Researcher: The binder covers a face of strands and neighbouring loops on Immunity protein 10 from Spirosomataceae, possibly one domain of it. The target sequence is: MKFSASAVNISKDENDILMIGFLEDENYDNYVVIQFSNDFEEQDKSFNWSKYYLELSKLGGCYSCIDTIILTKKHFEISLNDYGKKVLNYDKISISYDISLEEFTKLQKYINIIFKDEEKIVLKSL

The starting nanobody is: QVQLQESGGGLVQPGGSLRLSCAASGTSVDRFIMGWYRQAPGKERELVASIFGSGRTRYAESVEGRFTISRDNVKNTLYLQMNSLKPEDTAMYYCRDWFYDSWGQGTQVTVSS

Predicted starting complex, target first:
């Protein structure tokens, strides 16, 4: 999957749910969302085994299905692991964007939060 | 431009039911993330339920099992079915298009004896 994003949303709510979204402008045919839930139930703690959900448009989504992320000021690339490839029937998602330095700094911050404990996730600046 | 209009709020007794509607224009309710939020007096606005373009739904813990988010793609309308209503569900309810951060004007739900 490959597209240029015309809309980007990077947000966190009061429950520390982080969402990163990229939307193709034309006909809204393509979008990508990563949702991160730091879903600690303070009272009945099982650690959440899956910390993020990836959705690819109407095709569906998967939990903990990313192998590699490459992030630059103009480009965001997601390579799926074997589970993600099987569920979503894609190997790679490539998104181009033209975002401000402020938006890019926020994107970097949230990607680092979501994937800081993932051994297989590789972040690259630039 | 995205425009969202909520309706269906009102006064209801505890244990009652209401169905909220959100008519959308300038966006499609089935293409990306739509959600219902609520704000009680003196509290921050909170997520109640969301539905993704894939049809996947999410619910706040406080409403799971009682509320159901759905959509009608022909009418381009988002719904929130609220059953077993409690006084703590009293709030202004808003629908939202997450990508464009567009909000409706809200509809009041009041649950009291």
């Amino acid at each position: 999957m490959k597209f240029s994003a015309s809309a980007v949303n990077i947000s966190k709510d009061e429950n520390d749910i982080l969402m990163i979204g990229f939307l193709e402008d034309e006909n809204y045919d393509n979008y990508v969302v990563i949702q991160f839930s730091n879903d600690f139930e303070e009272q009945d703690k099982s650690f959440n085994w899956s910390k993020y959900y990836l959705e690819l448009s109407k095709l569906g989504g998967c939990y903990s299905c990313i192998d590699t992320i490459i992030l630059t000021k103009k480009h965001f690339e997601i390579s799926l692991n074997d589970y993600g490839k099987k569920v979503l029937n894609y190997d790679k998602i490539s998104i181009s964007y033209d975002i401000s330095l402020e938006e890019f700094t926020k994107l970097q911050k949230y990607i680092n939060i979501i994937f800081k404990d993932e051994e297989k996730i590789v972040l690259k600046s630039l | 431009q995205v425009q969202l209009q909520e309706s269906g709020g009102g006064l209801v007794q505890p244990g009652g039911s209401l169905r909220l509607s959100c008519a959308a224009s300038g966006t499609s309710v089935d293409r990306f993330i739509m959600g219902w939020y609520r704000q009680a007096p003196g509290k921050e606005r909170e997520l109640v339920a969301s539905i993704f373009g894939s049809g996947r739904t999410r619910y706040a813990e406080s409403v799971e099992g009682r509320f159901t988010i759905s959509r009608d793609n022909v009418k381009n309308t988002l719904y929130l079915q609220m059953n077993s209503l409690k006084p703590e569900d009293t709030a202004m309810y808003y629908c939202r298009d997450w990508f464009y951060d567009s909000w409706g004007q809200g509809t009041q739900v009041t649950v009291s004896s």

How should I read the comparisons?

Modeller: Each candidate is compared with the incumbent, the best design so far. All structures and shifts in binding are computed, with no measurement to confirm them. Numbering is sequential along each chain, without an antibody scheme.

Researcher: What does F52L+G53S do in CDR2?

Modeller: F52 rests against target Y53 and E55, and the G53 backbone hydrogen-bonds to target Y31 and E55. The pair is predicted to be harmful, leaving no reliable pose. Lost aromatic surface or a crowded backbone could be responsible.

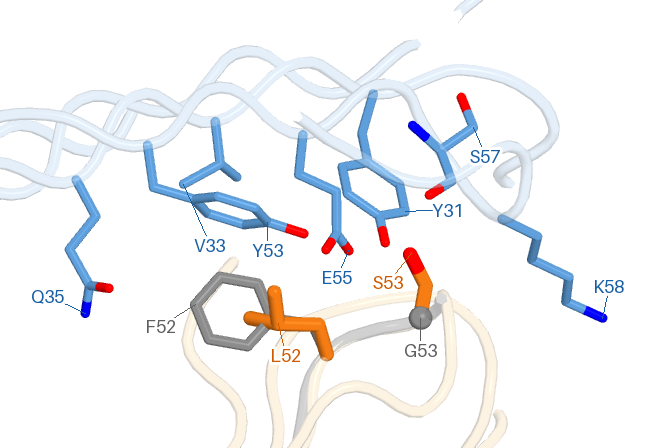
F52L+G53S laid onto the earlier pose near target Y31, Y53 and E55, with old side chains gray, new ones orange and target residues blue. Dashes in these pictures mark polar contacts in a single prediction; the text counts only contacts that most of the models share.

Researcher: And F99H in CDR3?

Modeller: F99 nestles among target G21, F22, L23, Y31 and V33. Histidine is predicted to be harmful, and the binder's placement becomes uncertain. A polar ring probably suits this hydrophobic patch poorly.

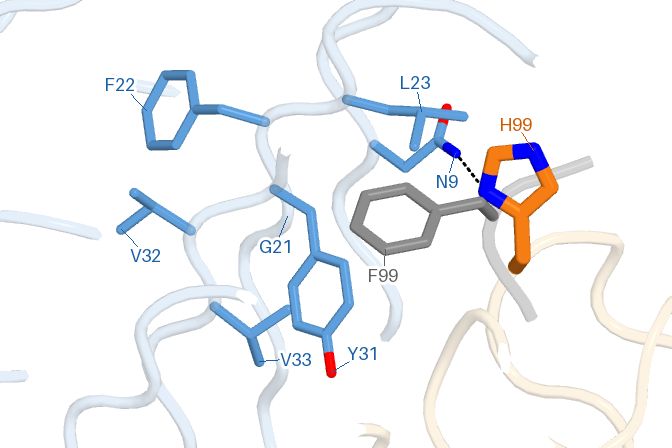
F99H beside target G21, F22, L23, Y31 and V33.

Researcher: What about S54T+R56G?

Modeller: S54 hydrogen-bonds to target E55 and contacts G60, while R56 lies against target Y53 and bonds to Q35 and Y63. The prediction is harmful, with no dependable pose. Glycine cannot supply arginine's bonds, though threonine's branching may also matter.

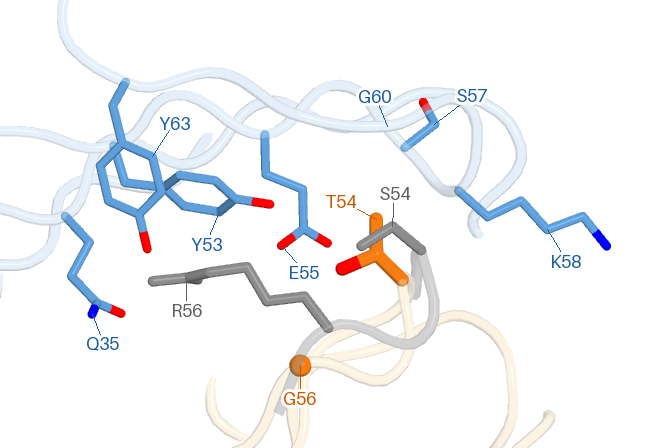
S54T+R56G near target Q35, Y53, E55 and Y63.

Researcher: How does R31L+R58H fare?

Modeller: In CDR1, R31 forms a salt bridge with target D29 and bonds to the N27 backbone. R58, in CDR2, grazes target Q35 and Y63. Replacing both is predicted to be harmful. No clear pose emerges, and neither change can be singled out.

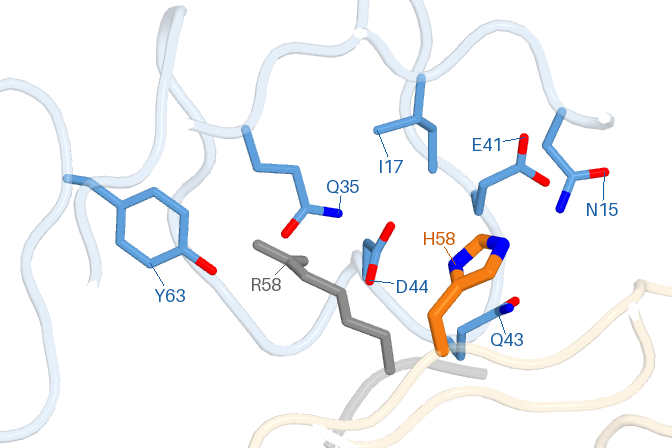
R58H near target Q35 and Y63.

Researcher: What happens with R31G?

Modeller: It removes the same arginine that engages target D29 and N27. This is predicted to be helpful, and it becomes the incumbent. G31 only brushes target Y28, but the pose shifts: binder S28 and D97 engage that tyrosine and F32 reaches target E55, while some D30, F52 and G53 contacts disappear. Room to reseat the loop may outweigh the salt bridge.

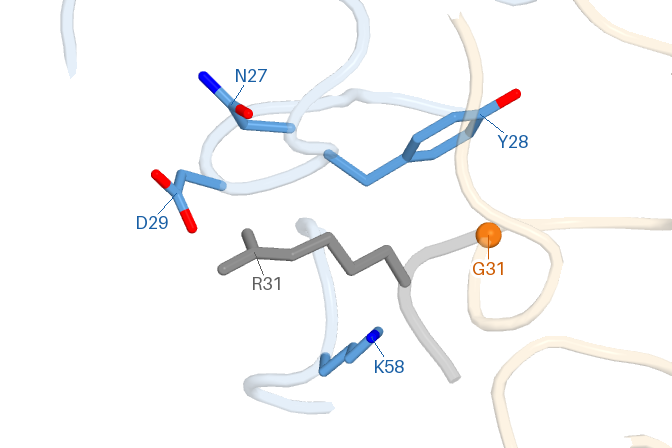
R31G beside target N27, Y28 and D29.

Researcher: And G31L from there?

Modeller: The glycine has just that faint contact with target Y28. Leucine is predicted to be very harmful, with no trustworthy pose, suggesting that this position needs little bulk or a flexible backbone.

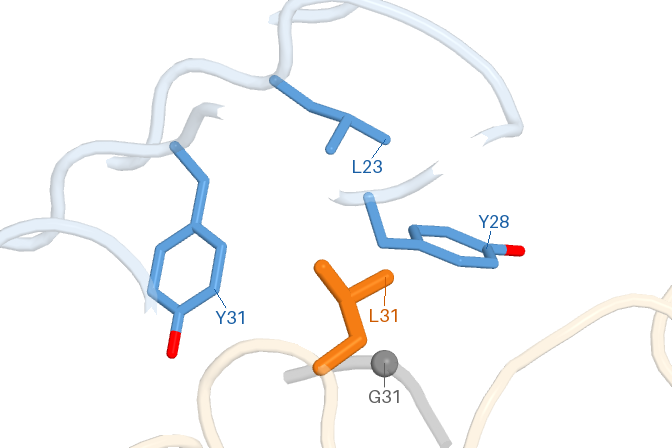
G31L near target L23, Y28 and Y31.

Researcher: What does S28T+Y100T give?

Modeller: Binder S28 leans on target Y28. In CDR3, Y100 covers target A7, L23 and E26 and bonds to the E26 backbone. The pair is predicted to be strongly harmful, and the pose is unresolved. Threonine probably cannot span tyrosine's contacts, although S28T may contribute.

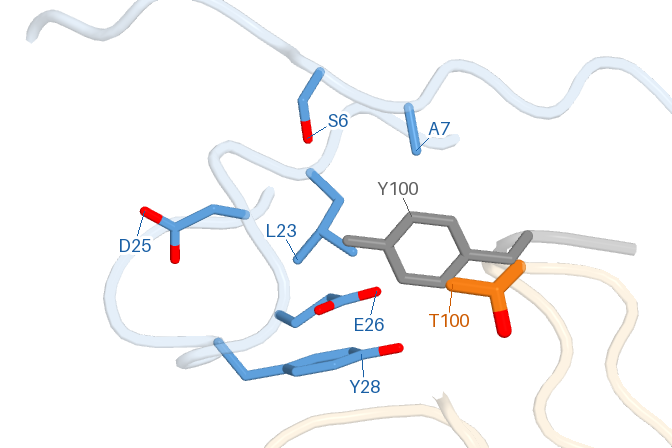
Y100T near target A7, L23 and E26.

Researcher: What about R58N?

Modeller: R58 now skims target N15 and I17. Asparagine is predicted to be helpful and joins R31G in the incumbent. N58 has no lasting target contact, but binder S28 gains a bond to the target E26 backbone, and F32 meets target M19 and Y28. The benefit appears indirect.

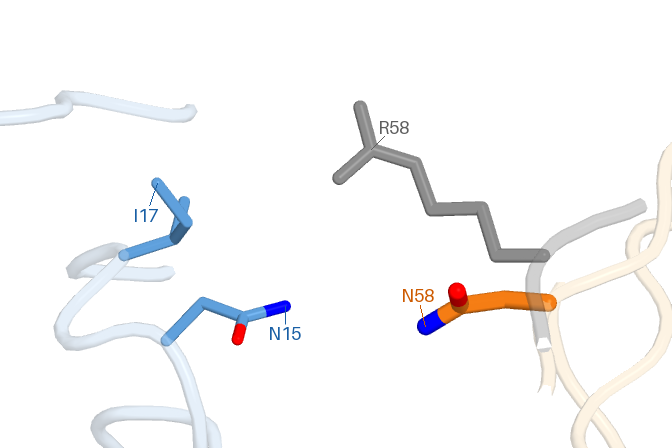
R58N near target N15 and I17.

Researcher: How about S28Y?

Modeller: The serine holds that E26 backbone bond and touches target Y28. The change is predicted to be very harmful, leaving placement uncertain. A large ring may not fit so close to the target loop.

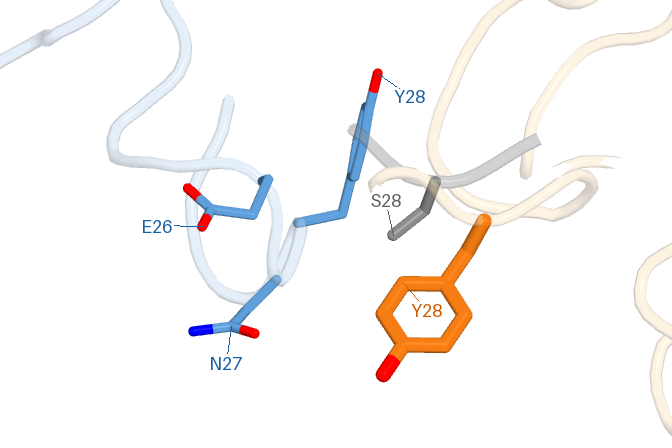
S28Y beside target E26, N27 and Y28.

Researcher: And R96S+Y100D in CDR3?

Modeller: R96 lightly touches target N9, while Y100 contacts target A7 and L23 and bonds to the E26 backbone. The prediction is strongly harmful, without a credible pose. Aspartate would bring negative charge near an acidic loop and remove the ring, but its effect is not isolated.

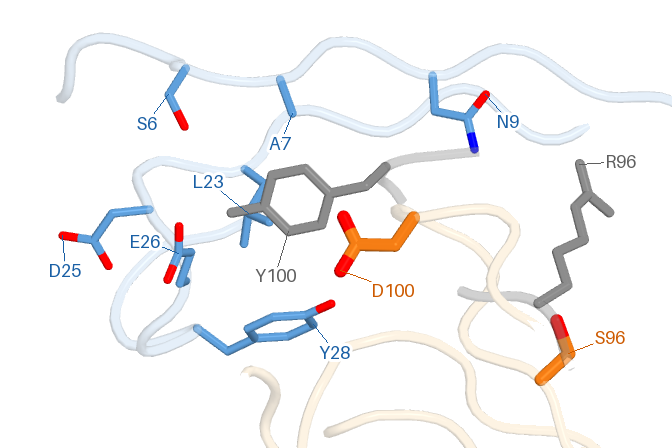
R96S+Y100D near target N9, L23, D25 and E26.

Researcher: What does R56F do?

Modeller: In this incumbent, R56 makes no persistent target contact. Phenylalanine is predicted to be harmful. It reaches target Y53 and Y63, and the shifted binder gains contacts elsewhere, but T27 and S28 lose their hold on the target loop at E26 and Y28. That loss may outweigh the gains.

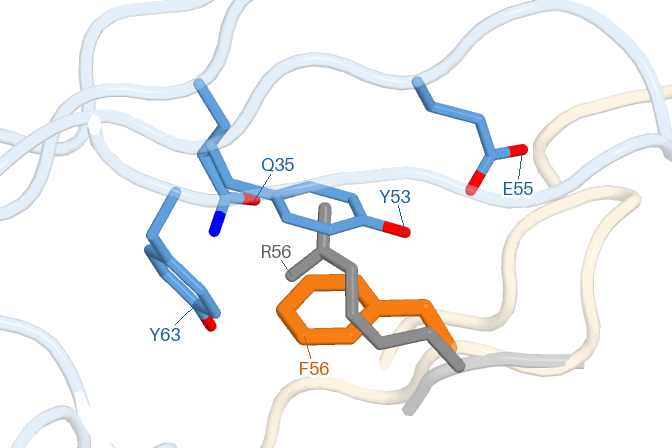
R56F near target Y53 and Y63, with the old binder laid onto the new pose.

Researcher: How does S28Y+F99W compare?

Modeller: S28 engages target E26 and Y28, and F99 occupies its hydrophobic patch, now including target Y28. Together the changes are predicted to be very harmful. W99 keeps the same neighbours, but the pose moves and the new tyrosine scarcely reaches target Y28. S28Y alone is already predicted to be very harmful, so tryptophan's own effect is unclear.

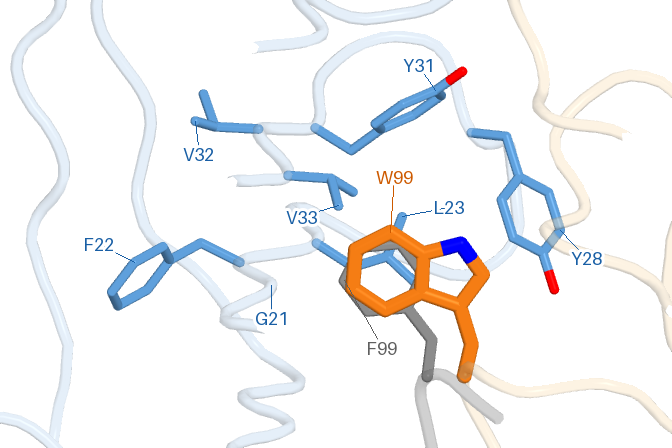
F99W among target G21, F22, L23, Y28, Y31 and V33.

Researcher: And D30N+F99Y?

Modeller: The D30 backbone bonds to target K58, and F99 fills the patch around target L23. This candidate is predicted to be markedly harmful, with no settled pose. Burying a hydroxyl or removing the charge near that lysine could each be costly.

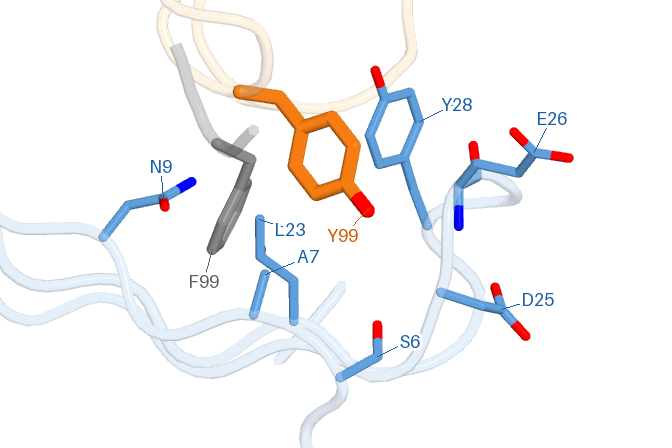
F99Y near target L23, E26 and Y28.

Researcher: What about G31D+F99I?

Modeller: G31 grazes target Y28, Y31 and K58, while F99 sits in the same patch. A strongly harmful effect is predicted, and no reliable pose remains. Aspartate may crowd the loop, or branched isoleucine may substitute poorly for a flat ring.

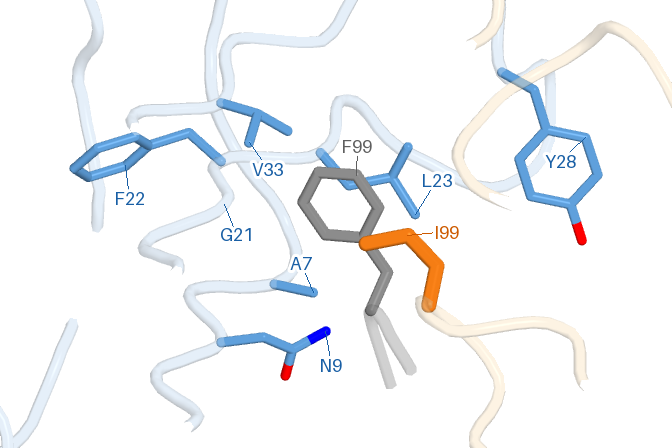
F99I near target G21, F22, L23 and V33.

Researcher: What comes of I33F+F99Y?

Modeller: I33, in CDR1, just reaches target M19, and F99 has its usual partners. The pair is predicted to be very harmful, with uncertain placement. Both side chains grow, so crowding is plausible, but neither is isolated.

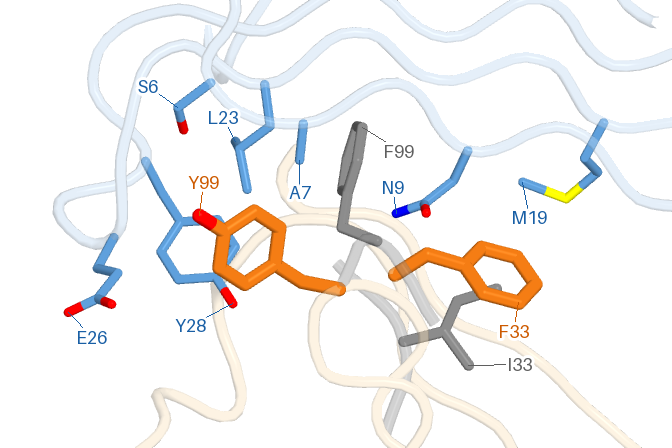
I33F+F99Y near target M19, L23 and Y28.

Researcher: And F99M alone?

Modeller: The ring it replaces spans target G21, F22, L23, Y28, Y31 and V33. Methionine is predicted to be very harmful. It keeps G21 through L23 but trades the others for target A7, V8 and N9, and binder S28, D30 and F32 lose contacts. Hydrophobicity alone seems insufficient without the ring's shape.

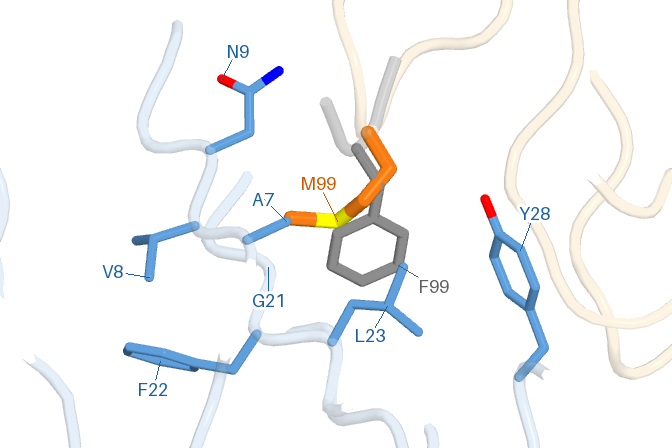
F99M near target A7, V8, N9, G21 and L23.

Researcher: What does V29I+F32R do in CDR1?

Modeller: V29 has no stable target contact, while F32 lies against target M19, Y28, Y31 and V33. The pair is predicted to be helpful and is carried forward. I29 still lacks steady contact, but R32 bonds to the target E26 backbone and rests against Y28. As the pose shifts, binder T27 and S28 release that loop, I33 meets target Y31 and V33, and framework L47 bonds to target E14. Arginine may take over the hold on the acidic loop, though the credit cannot be divided.

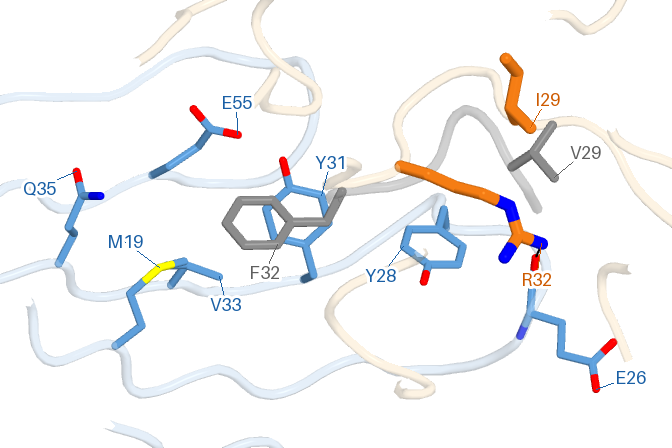
V29I+F32R near target M19, E26, Y28, Y31 and V33.

Researcher: Which design is best overall?

Modeller: The one carrying V29I+R31G+F32R+R58N. It is predicted to bind far better than the start, with moderate confidence in its interface. Its sequence is: QVQLQESGGGLVQPGGSLRLSCAASGTSIDGRIMGWYRQAPGKERELVASIFGSGRTNYAESVEGRFTISRDNVKNTLYLQMNSLKPEDTAMYYCRDWFYDSWGQGTQVTVSS

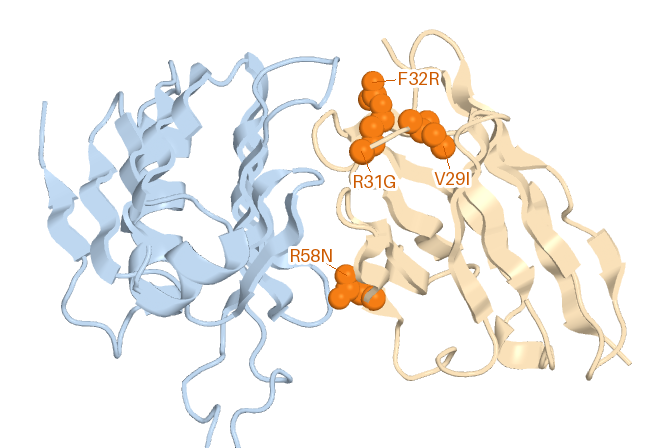
The final complex, with the target pale blue, the binder pale orange and side chains that differ from the start as orange spheres.

Researcher: What does this target want from a binder?

Modeller: The predictions favor an aromatic CDR3 on the strands: phenylalanine at 99 over target G21, L23 and V33, flanked by Y100 reaching target E26 and by W98, never varied, at target N9 and M19. In CDR2, they favor keeping aromatic F52, small G53 and S54 at target E55, and R56 bonding to target Q35 and Y63, although much of that evidence comes from paired changes.

They also favor a hold on the target loop at E26 and Y28, supplied here by R32, D97 and Y100, with D30 pairing with target K58. Glycine suits binder position 31, asparagine suits 58, and R32 is supported alongside I29. They disfavor bulk at binder positions 28 and 31, phenylalanine at 56, histidine or methionine at 99, and the pairs that strip the ring from 100.